# Fitting a minibinder around a histidine loop

A histidine sits in a polar loop of our target, the putative ATP-dependent zinc protease domain-containing protein from Neptuniibacter. Beside that loop, strands offer a greasy patch of phenylalanine and methionine. An 85-residue helical minibinder reaches across both. All the structures and binding effects here are computed, not measured.

Target sequence: MGKERIATGWQEWALLPELGLPPLQTKIDSGRQTSTLHAFMTEEFERDEQVYVRFCIHPKQNDHSDAIMCEAPILGKYEGTNKHGDPDNDYLIRTTIQMGQQQWPVELVITNMDDMTFRLLLGHSAIDGRLIVDPAATFLLGGPDDIIDNSPQKAEK

Starting binder: MSKREKARELAKEIAEEFGIKKGFEALEKFQKSEEGKEFLKVAQEAYDEGIVDDKESDELLQNFSQAFKEGQFNKYFKKLKKIVQ

Co-folded model of the target and the binder:
């Protein structure tokens, strides 16, 4: 039942429902251990004695005309600098991913990657036991409207 | 100067004028404004034509949101339009 692995292509639509994002075109990158979410602006803040990151995502590939602001509690921080020497920290969060009709928890590194076409890259920690990837296929799970229609609120089985 | 060099100089000019801090609230208000919507069309054209890359496009957005907050959007937007055309 909820344990069968999902056949996917090397890219699929995925939803991150707790972040308020529309479906994202997602690369399934089994050579990477930890999943990443590309954000162009990040800021750490504290609310009620808990540390959060707020961040901005362009939800559509090759389209800088829309930015969505998200926030999440952080699990970790990776200090770094960009190629210009400015501070450019990465943040680890835990959130829910949906692909097809299944949802499960994942950890994402929020990072400002150079020249990233995909906003979301799934590493093997998100893939293991969940997905079987066909490197010659794309979008086996359907389009962005299909993932919305498969949300838990629709209770389809 | 190339169009790309002109765009970088414009971003630097705005950043030097208004400082380095860029707020999430300013960006949100800018994107919803008519000025922001006009900016985003021109900025997307600049990106599509290779005048700016991903990071430079995001930098322009942040800089122009600050210029908008400070009441000086039109001054800099006119310069951006000349570069892109």
């Amino acid at each position: 039942m909820g344990k069968e692995r999902i056949a996917t292509g090397w890219q699929e639509w995925a939803l991150l429902p707790e972040l308020g994002l529309p479906p994202l075109q997602t690369k399934i990158d089994s050579g990477r251990q930890t999943s990443t979410l590309h954000a162009f602006m990040t800021e750490e803040f504290e609310r009620d004695e808990q540390v959060y990151v707020r961040f901005c995502i362009h939800p559509k590939q090759n389209d800088h005309s829309d930015a969505i602001m998200c926030e999440a509690p952080i699990l970790g921080k990776y200090e770094g600098t960009n190629k210009h020497g400015d501070p450019d920290n990465d943040y680890l969060i835990r959130t829910t991913i949906q692909m097809g009709q299944q949802q499960w928890p994942v950890e994402l590194v929020i990072t400002n990657m150079d020249d990233m076409t995909f906003r979301l890259l799934l590493g093997h920690s998100a893939i293991d036991g969940r997905l079987i990837v066909d490197p010659a296929a794309t979008f086996l799970l359907g389009g962005p409207d299909d993932i919305i229609d498969n949300s838990p609120q629709k209770a389809e089985k | 100067m190339s169009k790309r060099e002109k765009a970088r100089e414009l971003a630097k000019e705005i950043a030097e004028e208004f400082g380095i801090k860029k707020g999430f609230e300013a960006l949100e208000k800018f994107q919803k404004s008519e000025e922001g919507k006009e900016f985003l069309k021109v900025a997307q054209e600049a990106y599509d034509e290779g005048i700016v890359d991903d990071k430079e496009s995001d930098e322009l957005l942040q800089n122009f949101s600050q210029a908008f907050k400070e009441g000086q959007f039109n001054k800099y937007f006119k310069k951006l339009k000349k570069i892109v055309q």

The histidine is target H64. Mutations always refer to the binder, and each variant is built on the running best and compared with it.

## The strand patch

Problem: Binder G23, in helix 2, only grazes target M41. Does the G23P variant lose affinity?

Solution: No, it is predicted to gain affinity. Proline packs against M41, and binder D54 and K55 pick up contacts with target M116. The ring plausibly adds nonpolar surface and stiffens the start of the helix. G23P becomes the running best.

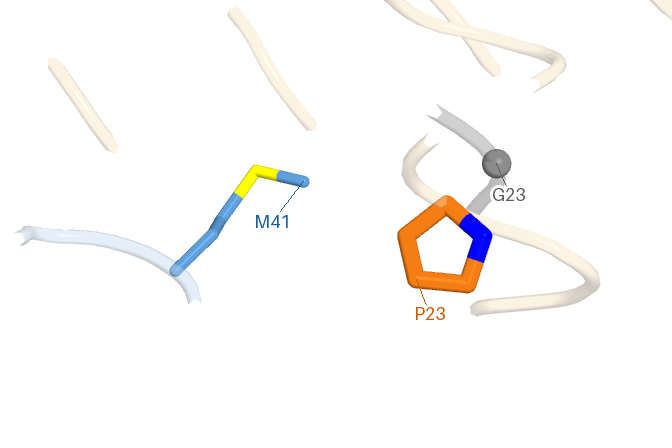
G23P beside target M41, with the old side chain gray, the new one orange and the target blue. In every panel, a dashed line is a polar contact in that particular model; a bond that most other predictions lack is treated as absent in the text.

## Helix 4 and the histidines

Problem: Binder D58 rests on target F40 and hydrogen-bonds to target H58 and H64. Does D58L make a better or a worse binder?

Solution: A far worse one, in the prediction, with no reliable binding pose. Leucine might suit F40, but it cannot hydrogen-bond to the histidines.

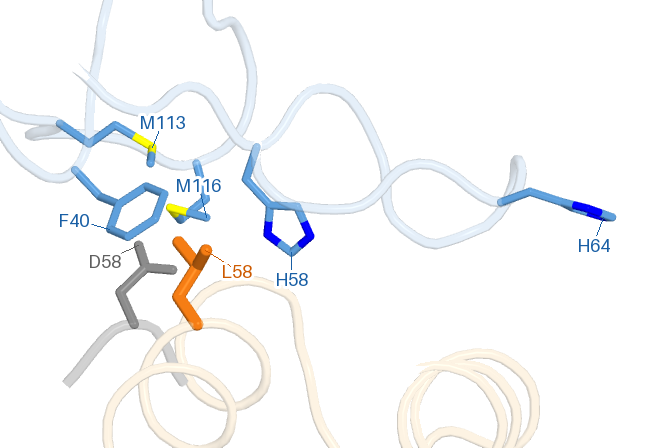
D58L among target F40, H58 and H64.

Problem: Would D58T, at the same position between target F40 and the histidines, bind weaker or stronger?

Solution: Weaker, the prediction says. Threonine keeps the F40 contact but bonds to neither histidine, and binder K55 loses its hydrogen bonds to target N112 and M113. A short, neutral hydroxyl seems a poor substitute for the carboxylate.

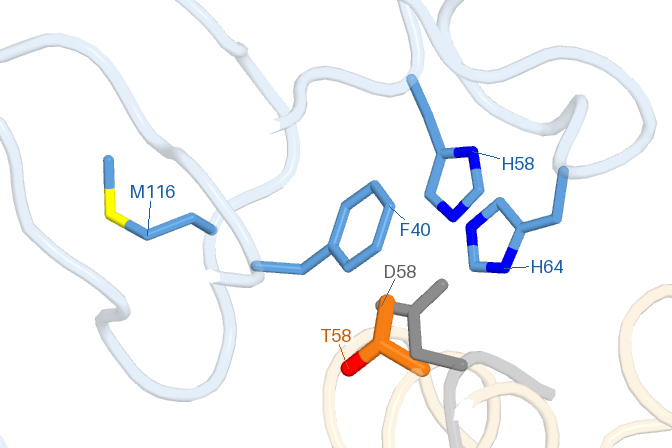
D58T with target F40, H58 and H64.

Problem: Binder Y47 hydrogen-bonds to target N62, D54 to target H64, and K55 to target N112 and M113, while L61 touches target F40. Does Y47Q/D54Y/K55H/L61M lose affinity?

Solution: Yes, predicted affinity drops sharply, and no dependable pose emerges. Disrupting several polar contacts at once may be responsible, but no single mutation can be blamed.

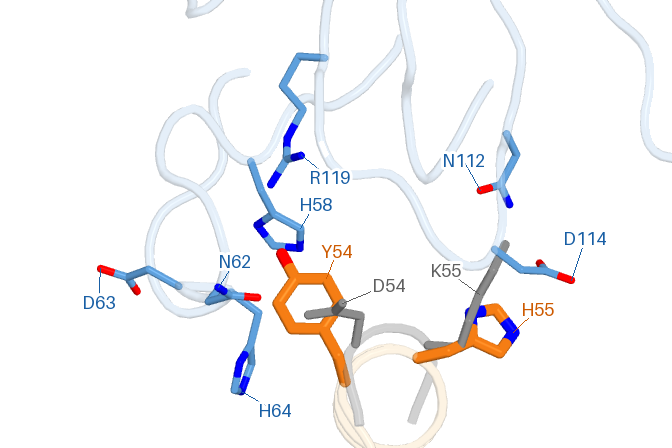
D54Y and K55H near target H64, N112 and D114.

Problem: Binder S57 lies against target H64. Is S57D a change for better or worse?

Solution: Much worse, by prediction, and the binder finds no convincing placement. Another negative charge beside binder D54 and D58 may be hard to accommodate so close to the target.

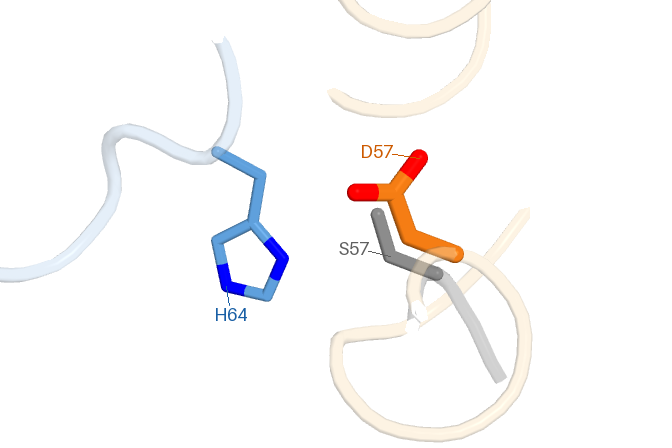
S57D next to target H64.

Problem: Binder L27 touches target F40, M41 and M69, L61 touches target F40, and D54 and S57 meet target H64. Would L27I/D54E/S57K/L61M bind weaker or stronger?

Solution: Far weaker, most likely, as the modelled pose is unreliable. The mutations alter both the greasy patch and the histidine contacts, so the cause stays open.

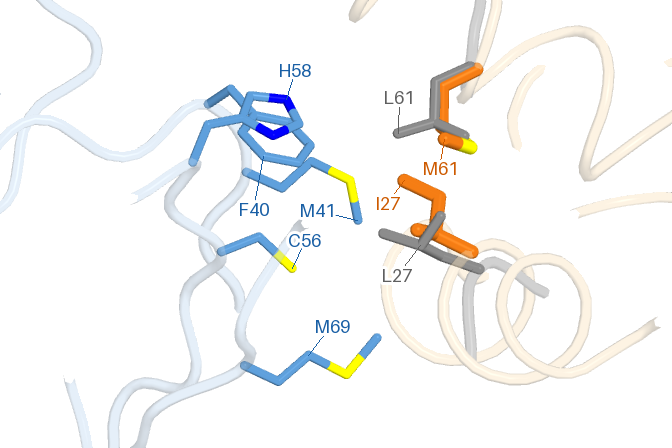
L27I and L61M overlaid on the earlier pose, near target F40, M41 and M69.

## Around the loop and its flanks

Problem: Binder Q44, in helix 3, hydrogen-bonds to the backbone of target H64 and S65. Does Q44L lose affinity?

Solution: Yes, a large loss is predicted, with no trustworthy pose. Leucine has no amide, so it probably leaves the loop's backbone without a polar partner.

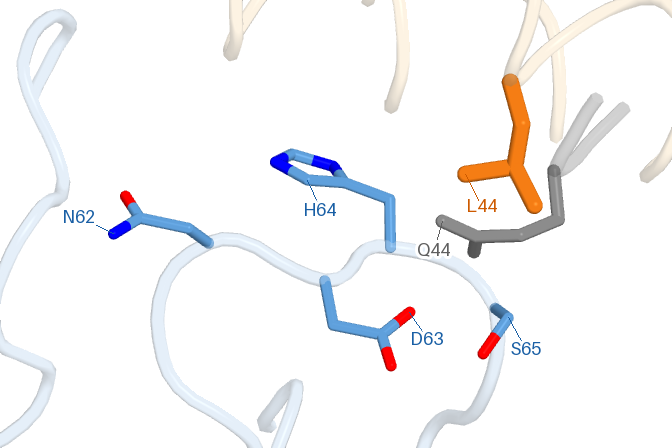
Q44L beside the target loop from N62 to S65.

Problem: Binder K21, E35 and A43 make no lasting target contact, and Q62 just brushes target M41. Is K21E/E35F/A43K/Q62M a better or a worse binder?

Solution: A worse one, as modelled. Binder M62 packs on target M41, and binder K43 and S57 gain hydrogen bonds at target H64. However, binder D54 loses its bond to H64, and K55 its bonds to target N112 and M113. The new contacts apparently fail to repay those lost.

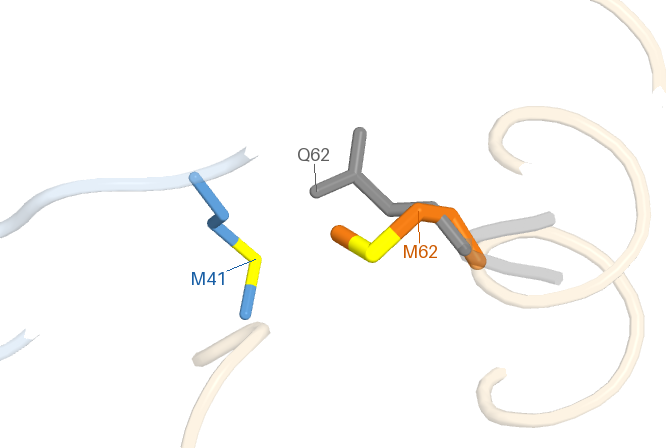
Q62M beside target M41.

Problem: Binder D58 still bridges target F40, H58 and H64. Would D58P bind weaker or stronger?

Solution: Far weaker, the model suggests, and no credible pose remains. Proline removes the carboxylate and probably distorts helix 4 too.

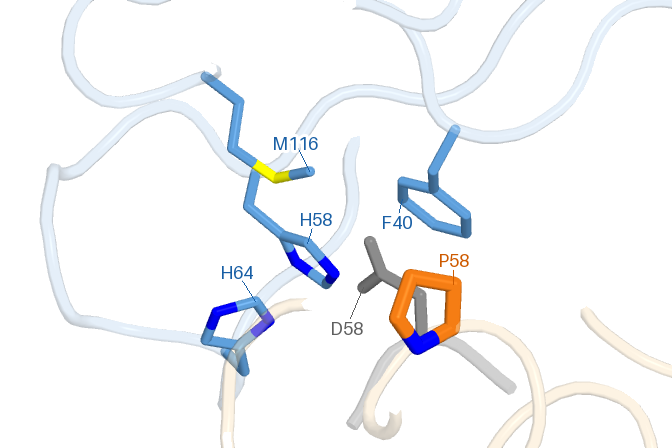
D58P overlaid on the earlier pose, with target F40, H58 and H64.

Problem: Binder E9 and K29 have no steady target partner, L40 touches target S65, and Q62 skims target M41. Does E9A/K29L/L40S/Q62I lose affinity?

Solution: No, predicted affinity rises substantially. Binder I62 packs against target M41, S40 keeps the contact with target S65, and A9 and L29 remain uninvolved. Isoleucine may suit the methionine and serine the polar loop, but neither is tested alone. All four mutations enter the running best.

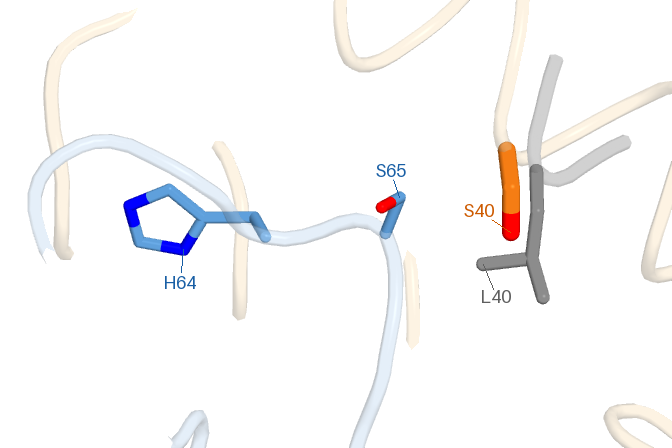
L40S near target H64 and S65.

## The rim and the histidine contact

Problem: Binder K22 sits in a loop with no persistent target contact. Does K22N make the binder better or worse?

Solution: Neither; predicted binding stays comparable. Asparagine also finds no partner, which probably explains the indifference, although binder Q44 loses its bond to the backbone of target S65. The running best keeps K22.

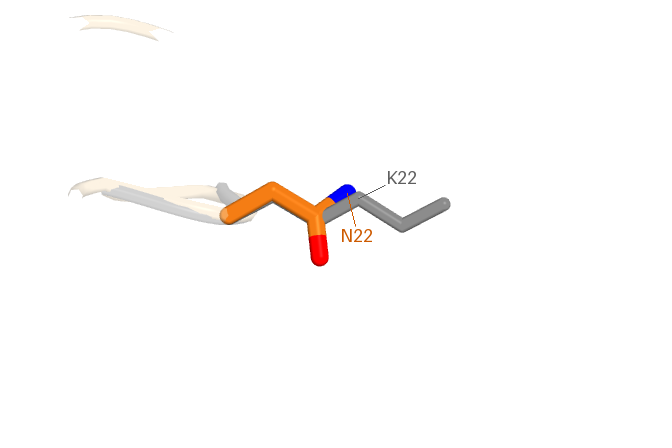
K22N, with no target residue close enough to draw.

Problem: Binder S57 still leans on target H64. Would S57K bind weaker or stronger?

Solution: Much weaker, according to the prediction. Lysine touches H64, but binder Q31 loses hold of target A67, and binder S40 of target S65. The long side chain may nudge the loop away. Together with S57D, this suggests that either charge is unwelcome here.

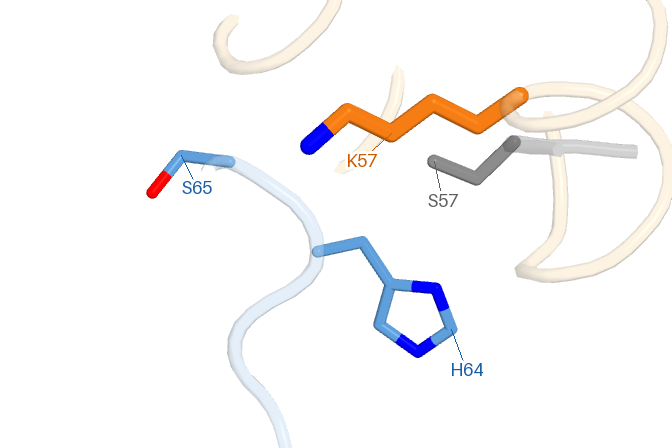
S57K with target H64 and S65.

Problem: Does S57T, at that same contact with target H64, lose affinity?

Solution: No, computed affinity improves. Threonine keeps the H64 contact, though binder Q44 loses its bond to the backbone of target S65. The contacts alone do not explain the gain; perhaps the extra methyl fits snugly without adding charge. S57T joins the running best.

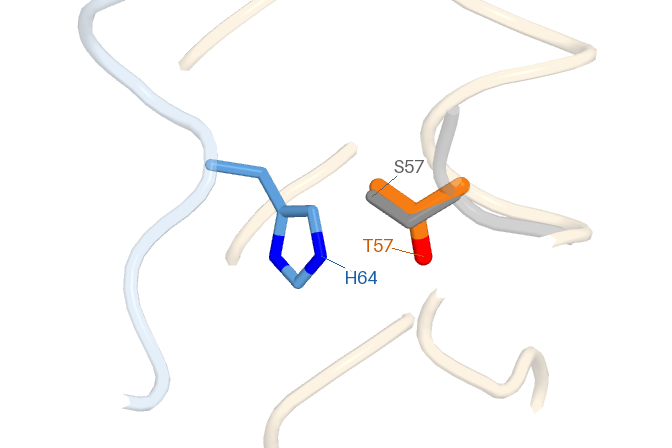
S57T against target H64.

## The greasy patch and its surroundings

Problem: Binder L27 touches target F40, M41 and M69, and E28 touches target M69. Binder D58 meets target F40 and H58, and I62 meets target M41. Is L27I/E28I/D58F/I62P better or worse?

Solution: Far worse in the prediction, with no well-defined pose. Losing D58 fits the earlier results, and proline may disturb helix 4, but the effects cannot be separated.

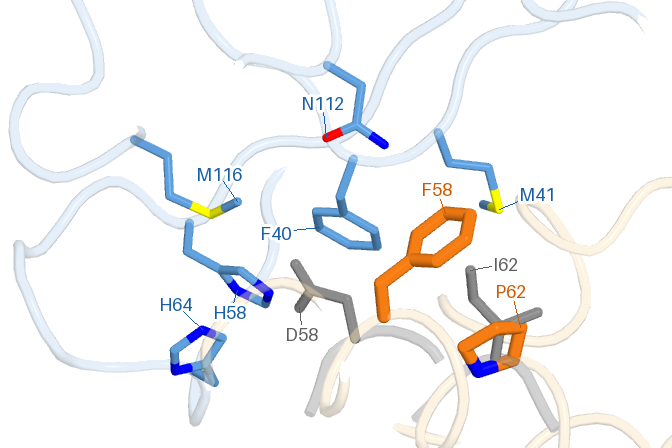
D58F and I62P overlaid on the earlier pose, near target F40, M41 and H58.

Problem: Binder K22 still has no steady target partner. With T57 now in place, would K22N bind weaker or stronger?

Solution: Probably neither; the predictions are roughly equal. Asparagine again makes no lasting contact, and the mutation is not carried forward.

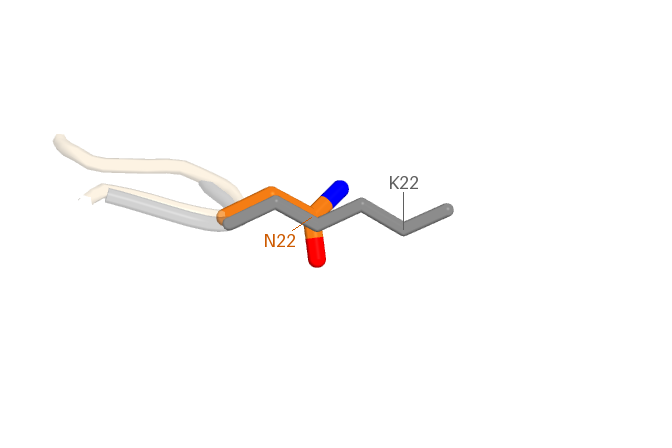
K22N, with no target residue within drawing range.

## What this target wants

The best design carries E9A/G23P/K29L/L40S/S57T/Q62I. It is predicted to bind far better than the start, with a confidently modelled interface.

Final binder: MSKREKARALAKEIAEEFGIKKPFEALELFQKSEEGKEFSKVAQEAYDEGIVDDKETDELLINFSQAFKEGQFNKYFKKLKKIVQ

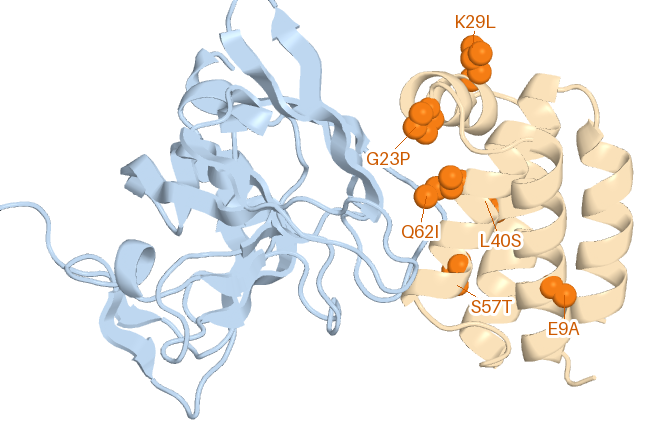
The final complex, with the target pale blue, the binder pale orange and the mutated side chains as orange spheres.

On the strands, the predictions favor nonpolar cover. Binder P23 and I62 meet target M41, while L27 and L61 meet target F40. Binder F24, never varied, spreads across the strands from target M41 to M69.

At the loop, they favor precise polar partners. Binder D58 bonds to target H58, and every replacement tried fares worse. Binder Q44 offers an amide to the loop's backbone, and position 57 does best with small, neutral threonine against target H64.

The other polar contacts are never tested singly. Binder Q31 bonds to the backbone of target A67, Y47 to target N62 and D54 to target H64, while K55 forms a salt bridge with target D114.

The predictions argue against charge at binder position 57, proline at 58, and trading the hydrogen bonds of Q44 or D58 for greasy side chains.